The starting design is a nanobody directed at a putative ABC transport system ATP-binding protein from Saccharopolyspora.

Target sequence: MSGGIPVSGGAVVSRVTKRFGRPGRETTALDSVDLRIAPGRFTTVIGAANSGKSVLMRCLAGLERPTSGAVFVEGTDLASLGELDLTEFRRERIGMLFQQSNLLPELTALDNVLLPFDIAGTRPDPALLEQVLDVLAVRDLLEQRPTRMSPSERHRIALARILAQQPDIVLADEPMKSLDAVTARHLLRILRRCCTEFGRTVVLFSADSTSAAYSDRIVSLKSGRVTNDQERPADCPCCPDGGVPEIA

Starting nanobody: QVQLQESGGGLVQAGGSLRLSCAASGGTFNSPIMGWFRQAPGKEREFVAASFWNLGSTYYADSVRGRFTISRDNAKNTVYLEMNSLKPEDTAVYYCAAYRPGGDYFFLEEEYGFWGQGTQVTVSS

A model of the two together, with the target as the first chain:
């Protein structure tokens, strides 16, 4: 096709089952999960410990091979990729934000943002990098080392590192865990801006249902199964401006 | 074909020290990141340390920071892990690994393409 029809982004989890352990002693972490993640939207997957949410995130990132079923990210069946291609796919298409920022303490904040490019022998899009630094409000931090930064600042630098790579989807695993409520709300608003300002697909995995106030869609996961999947109401009672909590 | 061989493991008393070596053979070795992982009995393999040869930087898991030191001798195609102030919870098989080209997440074992066979470290109380 000469120009191609724009391919819809996002992700599809199709009847994914994941079992661990030896035959006869297997534990089922995911049990025939069906889930469609809309491109450019913020989806929260709510689940307690042992709900399977971390395993689901790992399947979406290609870090865990399903026992059965399929995972598609941006139209690509992850099972069709060998290990080298899958590693490169993650680098190019999938951003992962973890509870810890995983910044190198010996590097400045800017050097941390540029680290993936240095490893790959490439350069970031300079216009995008400028936009990322502005939106995340990290320009004053660029010469500092992580030990001199707050947890919120470290997460913003980690997110800058991710966004500079132009991922299609950002997967966030409990990034607010152990943060105070004010800091957690700030991070959630920043994740929302990944969708609204950068057009990225965001999937947040969290045990805390209050985080759902920032997402477009809420998916509940329990004992490895999707138990609820609904759009978030347009007007949140705690959010006078239509779903974005006020900051002081 | 590049092969990695760990050595230097053994039995040591708590508070003691060991130095592990990981020698590459079978060709030119030019991975930008070399890492150490460990697996305690009944547990999943976990990240220990990484050395970024072209950046001169290192990164350590919280559990070993300040006690372990990773270093690399590119002329000998060898990576070292100096382990000090050893604790019984450091008991594990230690694996050396070379980072896969194009990878981005140095703390994830899935991003490493070449692995040694492991060397046992046992720390007695």
């Amino acid at each position: 096709m000469s120009g191609g029809i724009p391919v819809s982004g996002g992700a599809v989890v199709s009847r994914v089952t994941k079992r661990f352990g030896r035959p006869g002693r297997e534990t089922t972490a995911l049990d025939s999960v069906d889930l469609r993640i809309a491109p450019g939207r913020f989806t929260t997957v709510i689940g307690a410990a042992n709900s399977g949410k971390s395993v689901l995130m790992r399947c979406l990132a290609g870090l865990e091979r399903p026992t059965s079923g399929a995972v598609f990210v941006e139209g690509t069946d992850l099972a069709s990729l060998g290990e080298l291609d899958l590693t490169e796919f993650r680098r190019e298409r999938i951003g992962m934000l973890f509870q810890q920022s995983n910044l190198l303490p010996e590097l400045t904040a800017l050097d941390n943002v540029l680290l993936p490019f240095d490893i790959a022998g490439t350069r970031p899009d300079p216009a995008l990098l400028e936009q990322v630094l502005d939106v995340l409000a990290v320009r004053d931090l660029l010469e500092q080392r992580p030990t001199r930064m707050s947890p919120s600042e470290r997460h913003r630098i980690a997110l800058a590192r991710i966004l500079a790579q132009q991922p299609d989807i950002v997967l966030a695993d409990e990034p607010m865990k152990s943060l105070d409520a004010v800091t957690a709300r700030h991070l959630l608003r920043i994740l929302r801006r990944c969708c609204t300002e950068f057009g990225r697909t965001v999937v947040l995995f969290s045990a805390d249902s209050t985080s759902a106030a920032y997402s477009d869609r809420i998916v509940s996961l329990k004992s490895g199964r999707v138990t609820n999947d609904q759009e978030r109401p347009a007007d949140c009672p705690c959010c006078p401006d239509g779903g974005v909590p006020e900051i002081a | 074909q590049v092969q990695l061989q760990e050595s230097g493991g053994g039995l040591v008393q708590a508070g003691g020290s060991l130095r592990l070596s990981c020698a590459a053979s079978g060709g030119t070795f030019n991975s930008p990141i070399m890492g150490w992982f460990r697996q305690a009995p009944g547990k999943e393999r976990e990240f220990v340390a990484a050395s970024f040869w072209n950046l001169g930087s290192t990164y350590y898991a919280d559990s070993v920071r300040g006690r372990f030191t990773i270093s690399r001798d590119n002329a000998k195609n060898t990576v070292y892990l100096e382990m000090n102030s050893l604790k019984p919870e450091d008991t594990a098989v230690y694996y050396c690994a070379a980072y896969r080209p194009g990878g981005d997440y140095f703390f994830l074992e899935e991003e490493y393409g070449f692995w040694g066979q492991g060397t046992q470290v046992t720390v007695s109380s």

Residues are numbered sequentially along each chain, without an antibody numbering scheme. The nanobody's CDR2 lies along the target loop around Leu104, while its CDR3 reaches across that loop, a neighboring strand and several helices. From CDR1, Ile33 rests against the target's Ile119. All structures and binding effects here are computed, with none measured. Each mutant is built on, and compared with, the best design so far, called the template.

## Positions 107 and 108

The first mutant changes phenylalanine 107 to threonine and leucine 108 to serine, both in CDR3. In the template, Phe107 lies against the target's Phe98 and Asn102, and Leu108 against its Leu63.

Computed binding goes down sharply, and the mutant is dropped. No reliable pose emerges. Small polar side chains probably cover this largely hydrophobic patch poorly, though the blame cannot be divided between them.

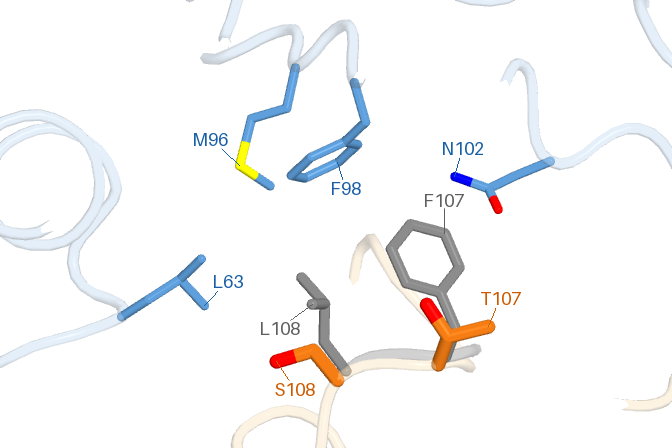
Phenylalanine 107 to threonine and leucine 108 to serine, overlaid on the template's pose near target Leu63, Phe98 and Asn102, with old side chains gray, new ones orange and target residues blue. Here and below, any dashes link polar atoms that lie close in one sampled model; some don't hold up in repeat predictions, and the text doesn't count them.

## Positions 52 and 58

In CDR2, the replacements are phenylalanine 52 to histidine and threonine 58 to arginine. Phe52 sits against the target's Leu104, and Thr58 hydrogen bonds to its Glu106.

The predicted effect is strongly negative, so the template stays. The complex cannot be modelled with confidence. Histidine may be too polar for the leucine, or arginine too long for threonine's place, despite its attraction to glutamate.

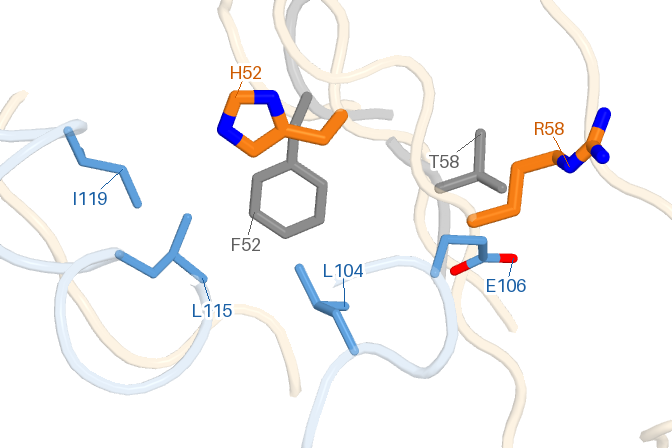
Phenylalanine 52 to histidine and threonine 58 to arginine, with target Leu104, Glu106, Leu115 and Ile119.

## Positions 52 and 106

This mutant takes phenylalanine 52 to leucine and phenylalanine 106 to leucine. The rings come from CDR2 and CDR3 respectively and meet at the target's Leu104.

Computed binding falls steeply, and neither replacement is kept. The binder has no dependable placement. Since leucine is still hydrophobic, the size or flat shape of at least one ring seems to matter.

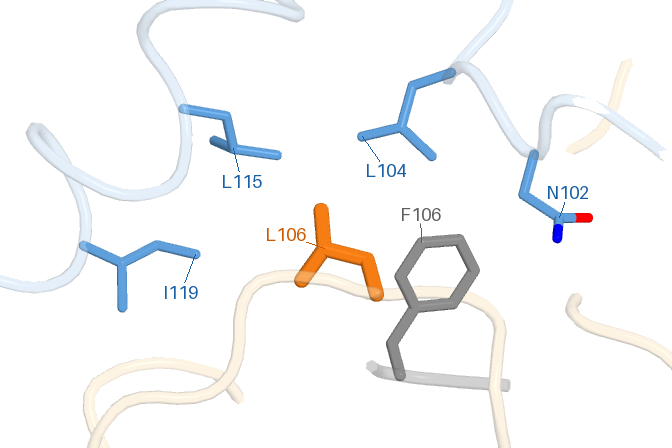
Phenylalanine 106 to leucine, with target Asn102, Leu104, Leu115 and Ile119.

## Position 108

Here the only replacement is leucine 108 to glutamate, at the CDR3 residue touching the target's Leu63.

The predicted effect is large and negative, and leucine stays. With no trustworthy pose to inspect, the likely explanation is the cost of pressing a charge against a nonpolar surface.

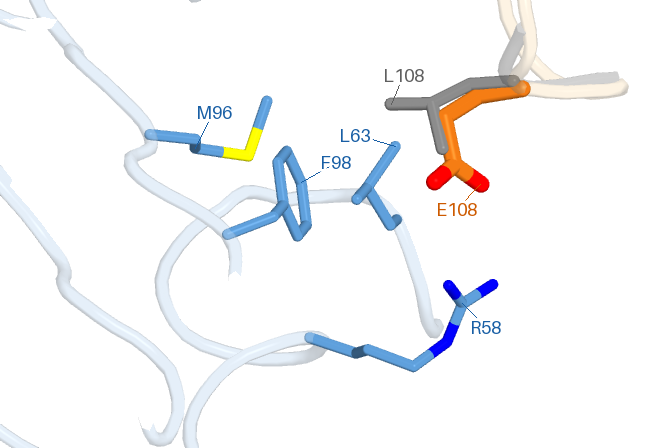
Leucine 108 to glutamate, overlaid on the template's pose near target Arg58, Leu63, Met96 and Phe98.

## Position 99

Changing tyrosine 99 to phenylalanine removes a hydroxyl from a CDR3 residue that only grazes the target's Ile119.

Computed binding goes up, and this mutant becomes the template. Phe99 brushes Ile119 just as lightly, so the contacts do not explain the gain.

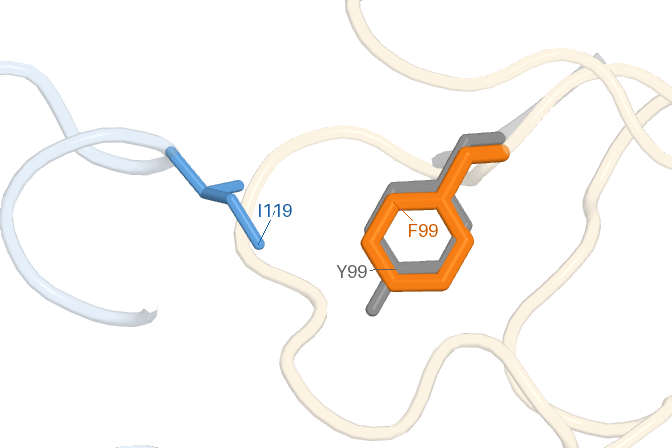
Tyrosine 99 to phenylalanine beside target Ile119.

## Positions 52 and 108

Next come phenylalanine 52 to methionine and leucine 108 to tyrosine. In the current template, Phe52 touches the target's Leu104 and Leu115, while Leu108 touches its Leu63 and Phe98.

The pair has a strongly negative predicted effect and is set aside. The modelled pose is uncertain. Flexible methionine may be a poor stand-in for a rigid ring, or tyrosine may crowd the leucine's site.

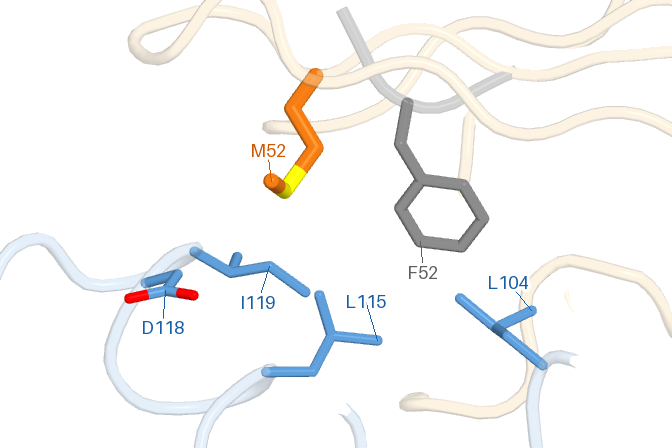
Phenylalanine 52 to methionine, with target Leu104, Leu115, Asp118 and Ile119.

## Positions 59 and 100

This mutant combines tyrosine 59 to histidine with arginine 100 to glycine. Tyr59, in CDR2, hydrogen bonds to the target's Asn102 and lies along the loop from there to Pro105. Arg100, in CDR3, rests on the target's helical Glu83, Leu84 and Thr87, hydrogen bonding to the threonine.

Computed binding goes down a long way, leaving the template unchanged. His59 retains only Leu104, and Gly100 makes no lasting contact. Elsewhere, the binder's Asp104 trades target Arg91 and Gln165 for a salt bridge to Arg161, its Ser57 gains a hydrogen bond to Glu106, and its Tyr105 loses one to Ile94. The new bonds apparently cannot offset the losses.

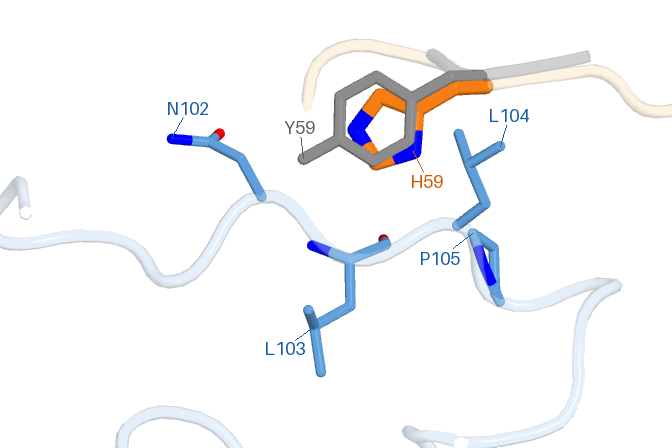
Tyrosine 59 to histidine, with target Asn102, Leu103, Leu104 and Pro105.

## Positions 53 and 57

The CDR2 replacements here are tryptophan 53 to leucine and serine 57 to alanine. Trp53 has no consistent contact with the target, and Ser57 skims its Leu104 and Leu107.

The predicted effect is positive, and both enter the template. Leu53 still makes no lasting contact, while Ala57 lightly touches the same leucines and Glu106. The binder's Asp62 also gains a hydrogen bond to target Gln100. CDR2 may be settling differently, but neither replacement can be credited alone.

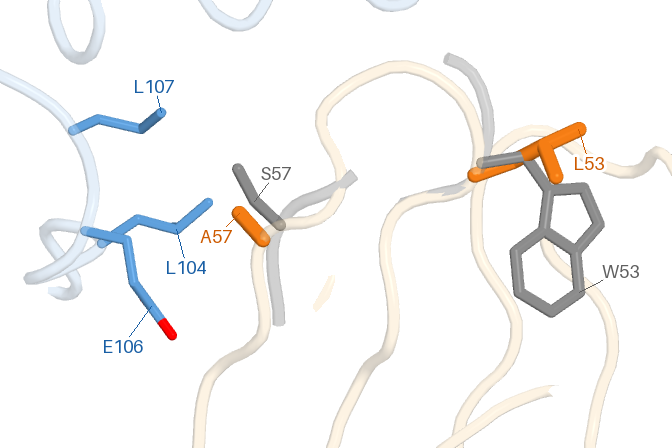
Serine 57 to alanine and tryptophan 53 to leucine, with target Leu104, Glu106 and Leu107.

## Position 105

In CDR3, the mutant changes tyrosine 105 to tryptophan. Tyr105 hydrogen bonds to the backbone of the target's Ile94 and Met96, in a strand, and nestles against Met96.

Computed binding is essentially unchanged, so tyrosine stays. Trp105 gives up the hydrogen bonds but spreads over the target's Gly95, Met96 and Phe98. Broader packing plausibly compensates for the lost bonds.

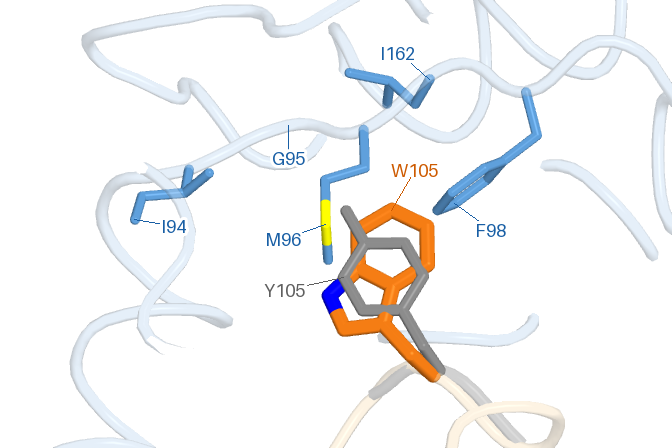
Tyrosine 105 to tryptophan, with target Ile94, Gly95, Met96 and Phe98.

## Position 104

The replacement is aspartate 104 to valine in CDR3. Asp104 touches the target's Arg91 and Pro116 and hydrogen bonds to its Gln165.

Computed binding goes up, and valine joins the template. Val104 keeps Arg91 and Pro116 without the hydrogen bond, and the binder's Thr58 gains a backbone hydrogen bond to target Glu106. Valine probably suits the proline ring and arginine's hydrocarbon stem, and it avoids the cost of stripping water from a carboxylate.

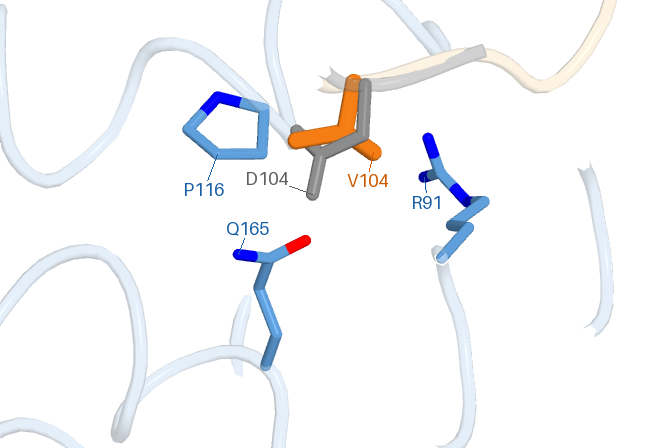
Aspartate 104 to valine, with target Arg91, Pro116 and Gln165.

## Positions 105 and 110

This CDR3 mutant pairs tyrosine 105 to arginine with glutamate 110 to aspartate. Tyr105 holds the target strand at Ile94 and Met96, while Glu110 forms a salt bridge with the target's Arg58 and touches its Leu63.

The predicted effect is heavily negative, and both are discarded. No convincing pose is found. Arginine may put a charge where a ring is preferred, or the shorter aspartate may fall short of Arg58.

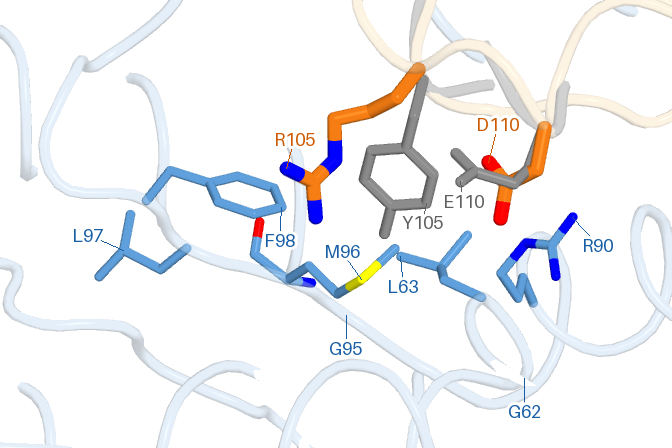
Tyrosine 105 to arginine and glutamate 110 to aspartate, overlaid on the template's pose near target Leu63, Arg90, Met96 and Phe98.

## Position 106

Changing phenylalanine 106 to tryptophan enlarges the CDR3 ring that meets the target's Asn102, Leu104 and Leu115.

The predicted effect is neutral, and the template keeps phenylalanine. Trp106 preserves those contacts and also reaches the target's Arg161. There seems to be room for a larger ring, but little reward for it.

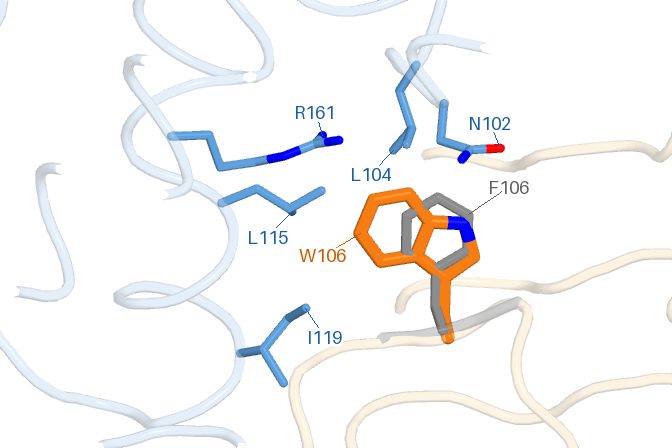
Phenylalanine 106 to tryptophan, with target Asn102, Leu104, Leu115 and Arg161.

## Positions 100 and 106

The replacements are arginine 100 to histidine and phenylalanine 106 to glutamate. Arg100 lies on the target's Glu83, Leu84 and Thr87, hydrogen bonding to Thr87, with the like-charged Arg90 nearby. Phe106 covers the target's Asn102, Leu104 and Leu115.

Computed binding drops sharply, and the mutant is not kept. His100 stays on the helix and escapes the charge repulsion but loses the hydrogen bond. Glu106 of the binder only brushes target Asn102 and Leu104, and other contacts shift across the interface. A charge beside the leucines is a plausible cause, although histidine may contribute.

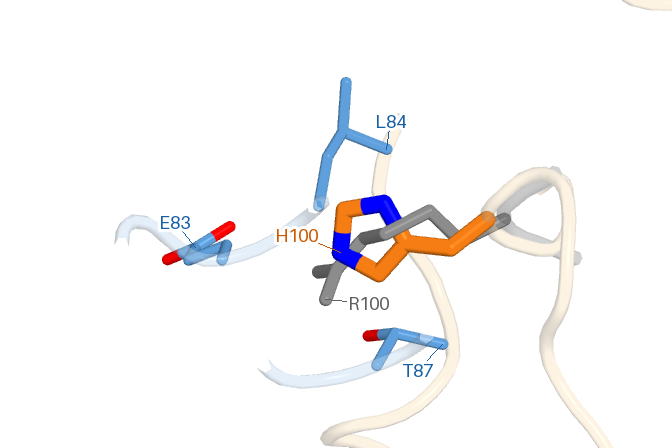
Arginine 100 to histidine, with target Glu83, Leu84 and Thr87.

## Position 59

This mutant changes tyrosine 59 to asparagine. Tyr59 hydrogen bonds to the target's Asn102 and lies against Asn102, Leu103 and Leu104.

Computed binding goes down, so tyrosine stays. Like histidine earlier, Asn59 keeps only Leu104. Both are probably too short to span the loop and make the hydrogen bond.

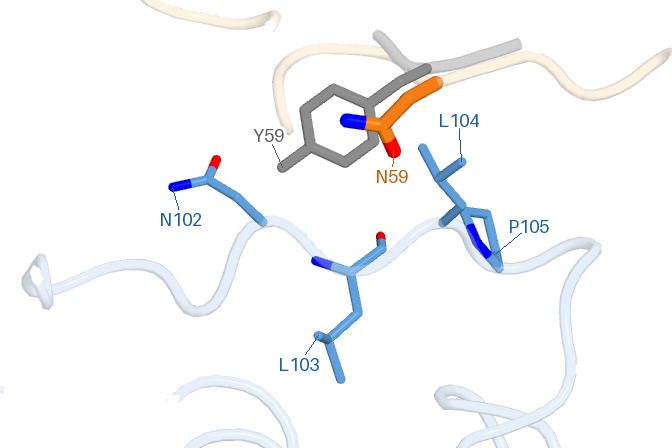
Tyrosine 59 to asparagine, with target Asn102, Leu103, Leu104 and Pro105.

## What the predictions favor

The best design carries tryptophan 53 to leucine, serine 57 to alanine, tyrosine 99 to phenylalanine and aspartate 104 to valine. Its interface is modelled with confidence, and its predicted binding is far better than the starting design's.

Final nanobody: QVQLQESGGGLVQAGGSLRLSCAASGGTFNSPIMGWFRQAPGKEREFVAASFLNLGATYYADSVRGRFTISRDNAKNTVYLEMNSLKPEDTAVYYCAAFRPGGVYFFLEEEYGFWGQGTQVTVSS

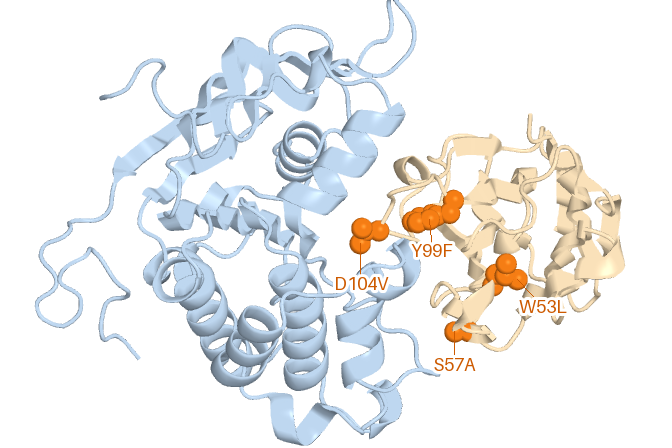
The final complex, with the target pale blue, the binder pale orange and side chains that differ from the start as orange spheres.

The predictions favor aromatic cover for the target's Leu104 loop, from the binder's Phe52, Tyr59 and Phe106. They also favor Phe107 and Leu108 over the target's Phe98 and Leu63, Tyr105 against its Met96 strand, and nonpolar Val104 beside its Pro116. Tryptophan is tolerated at binder position 105 or 106, without gain. At the margins, Phe99 is preferred, as is the pairing of Leu53 with Ala57.

Polar contacts complete the modelled interface: the binder's Thr58 to target Glu106, Arg100 to Thr87, Glu110 to Arg58 and Glu111 to Arg90. Their individual worth is unknown, as is that of Phe52 and Phe107, because none was replaced alone.

The clearest things to avoid are a negative charge at binder position 108 and a short polar side chain at 59. The paired replacements also caution against shrinking the aromatic rings or putting charges in their place.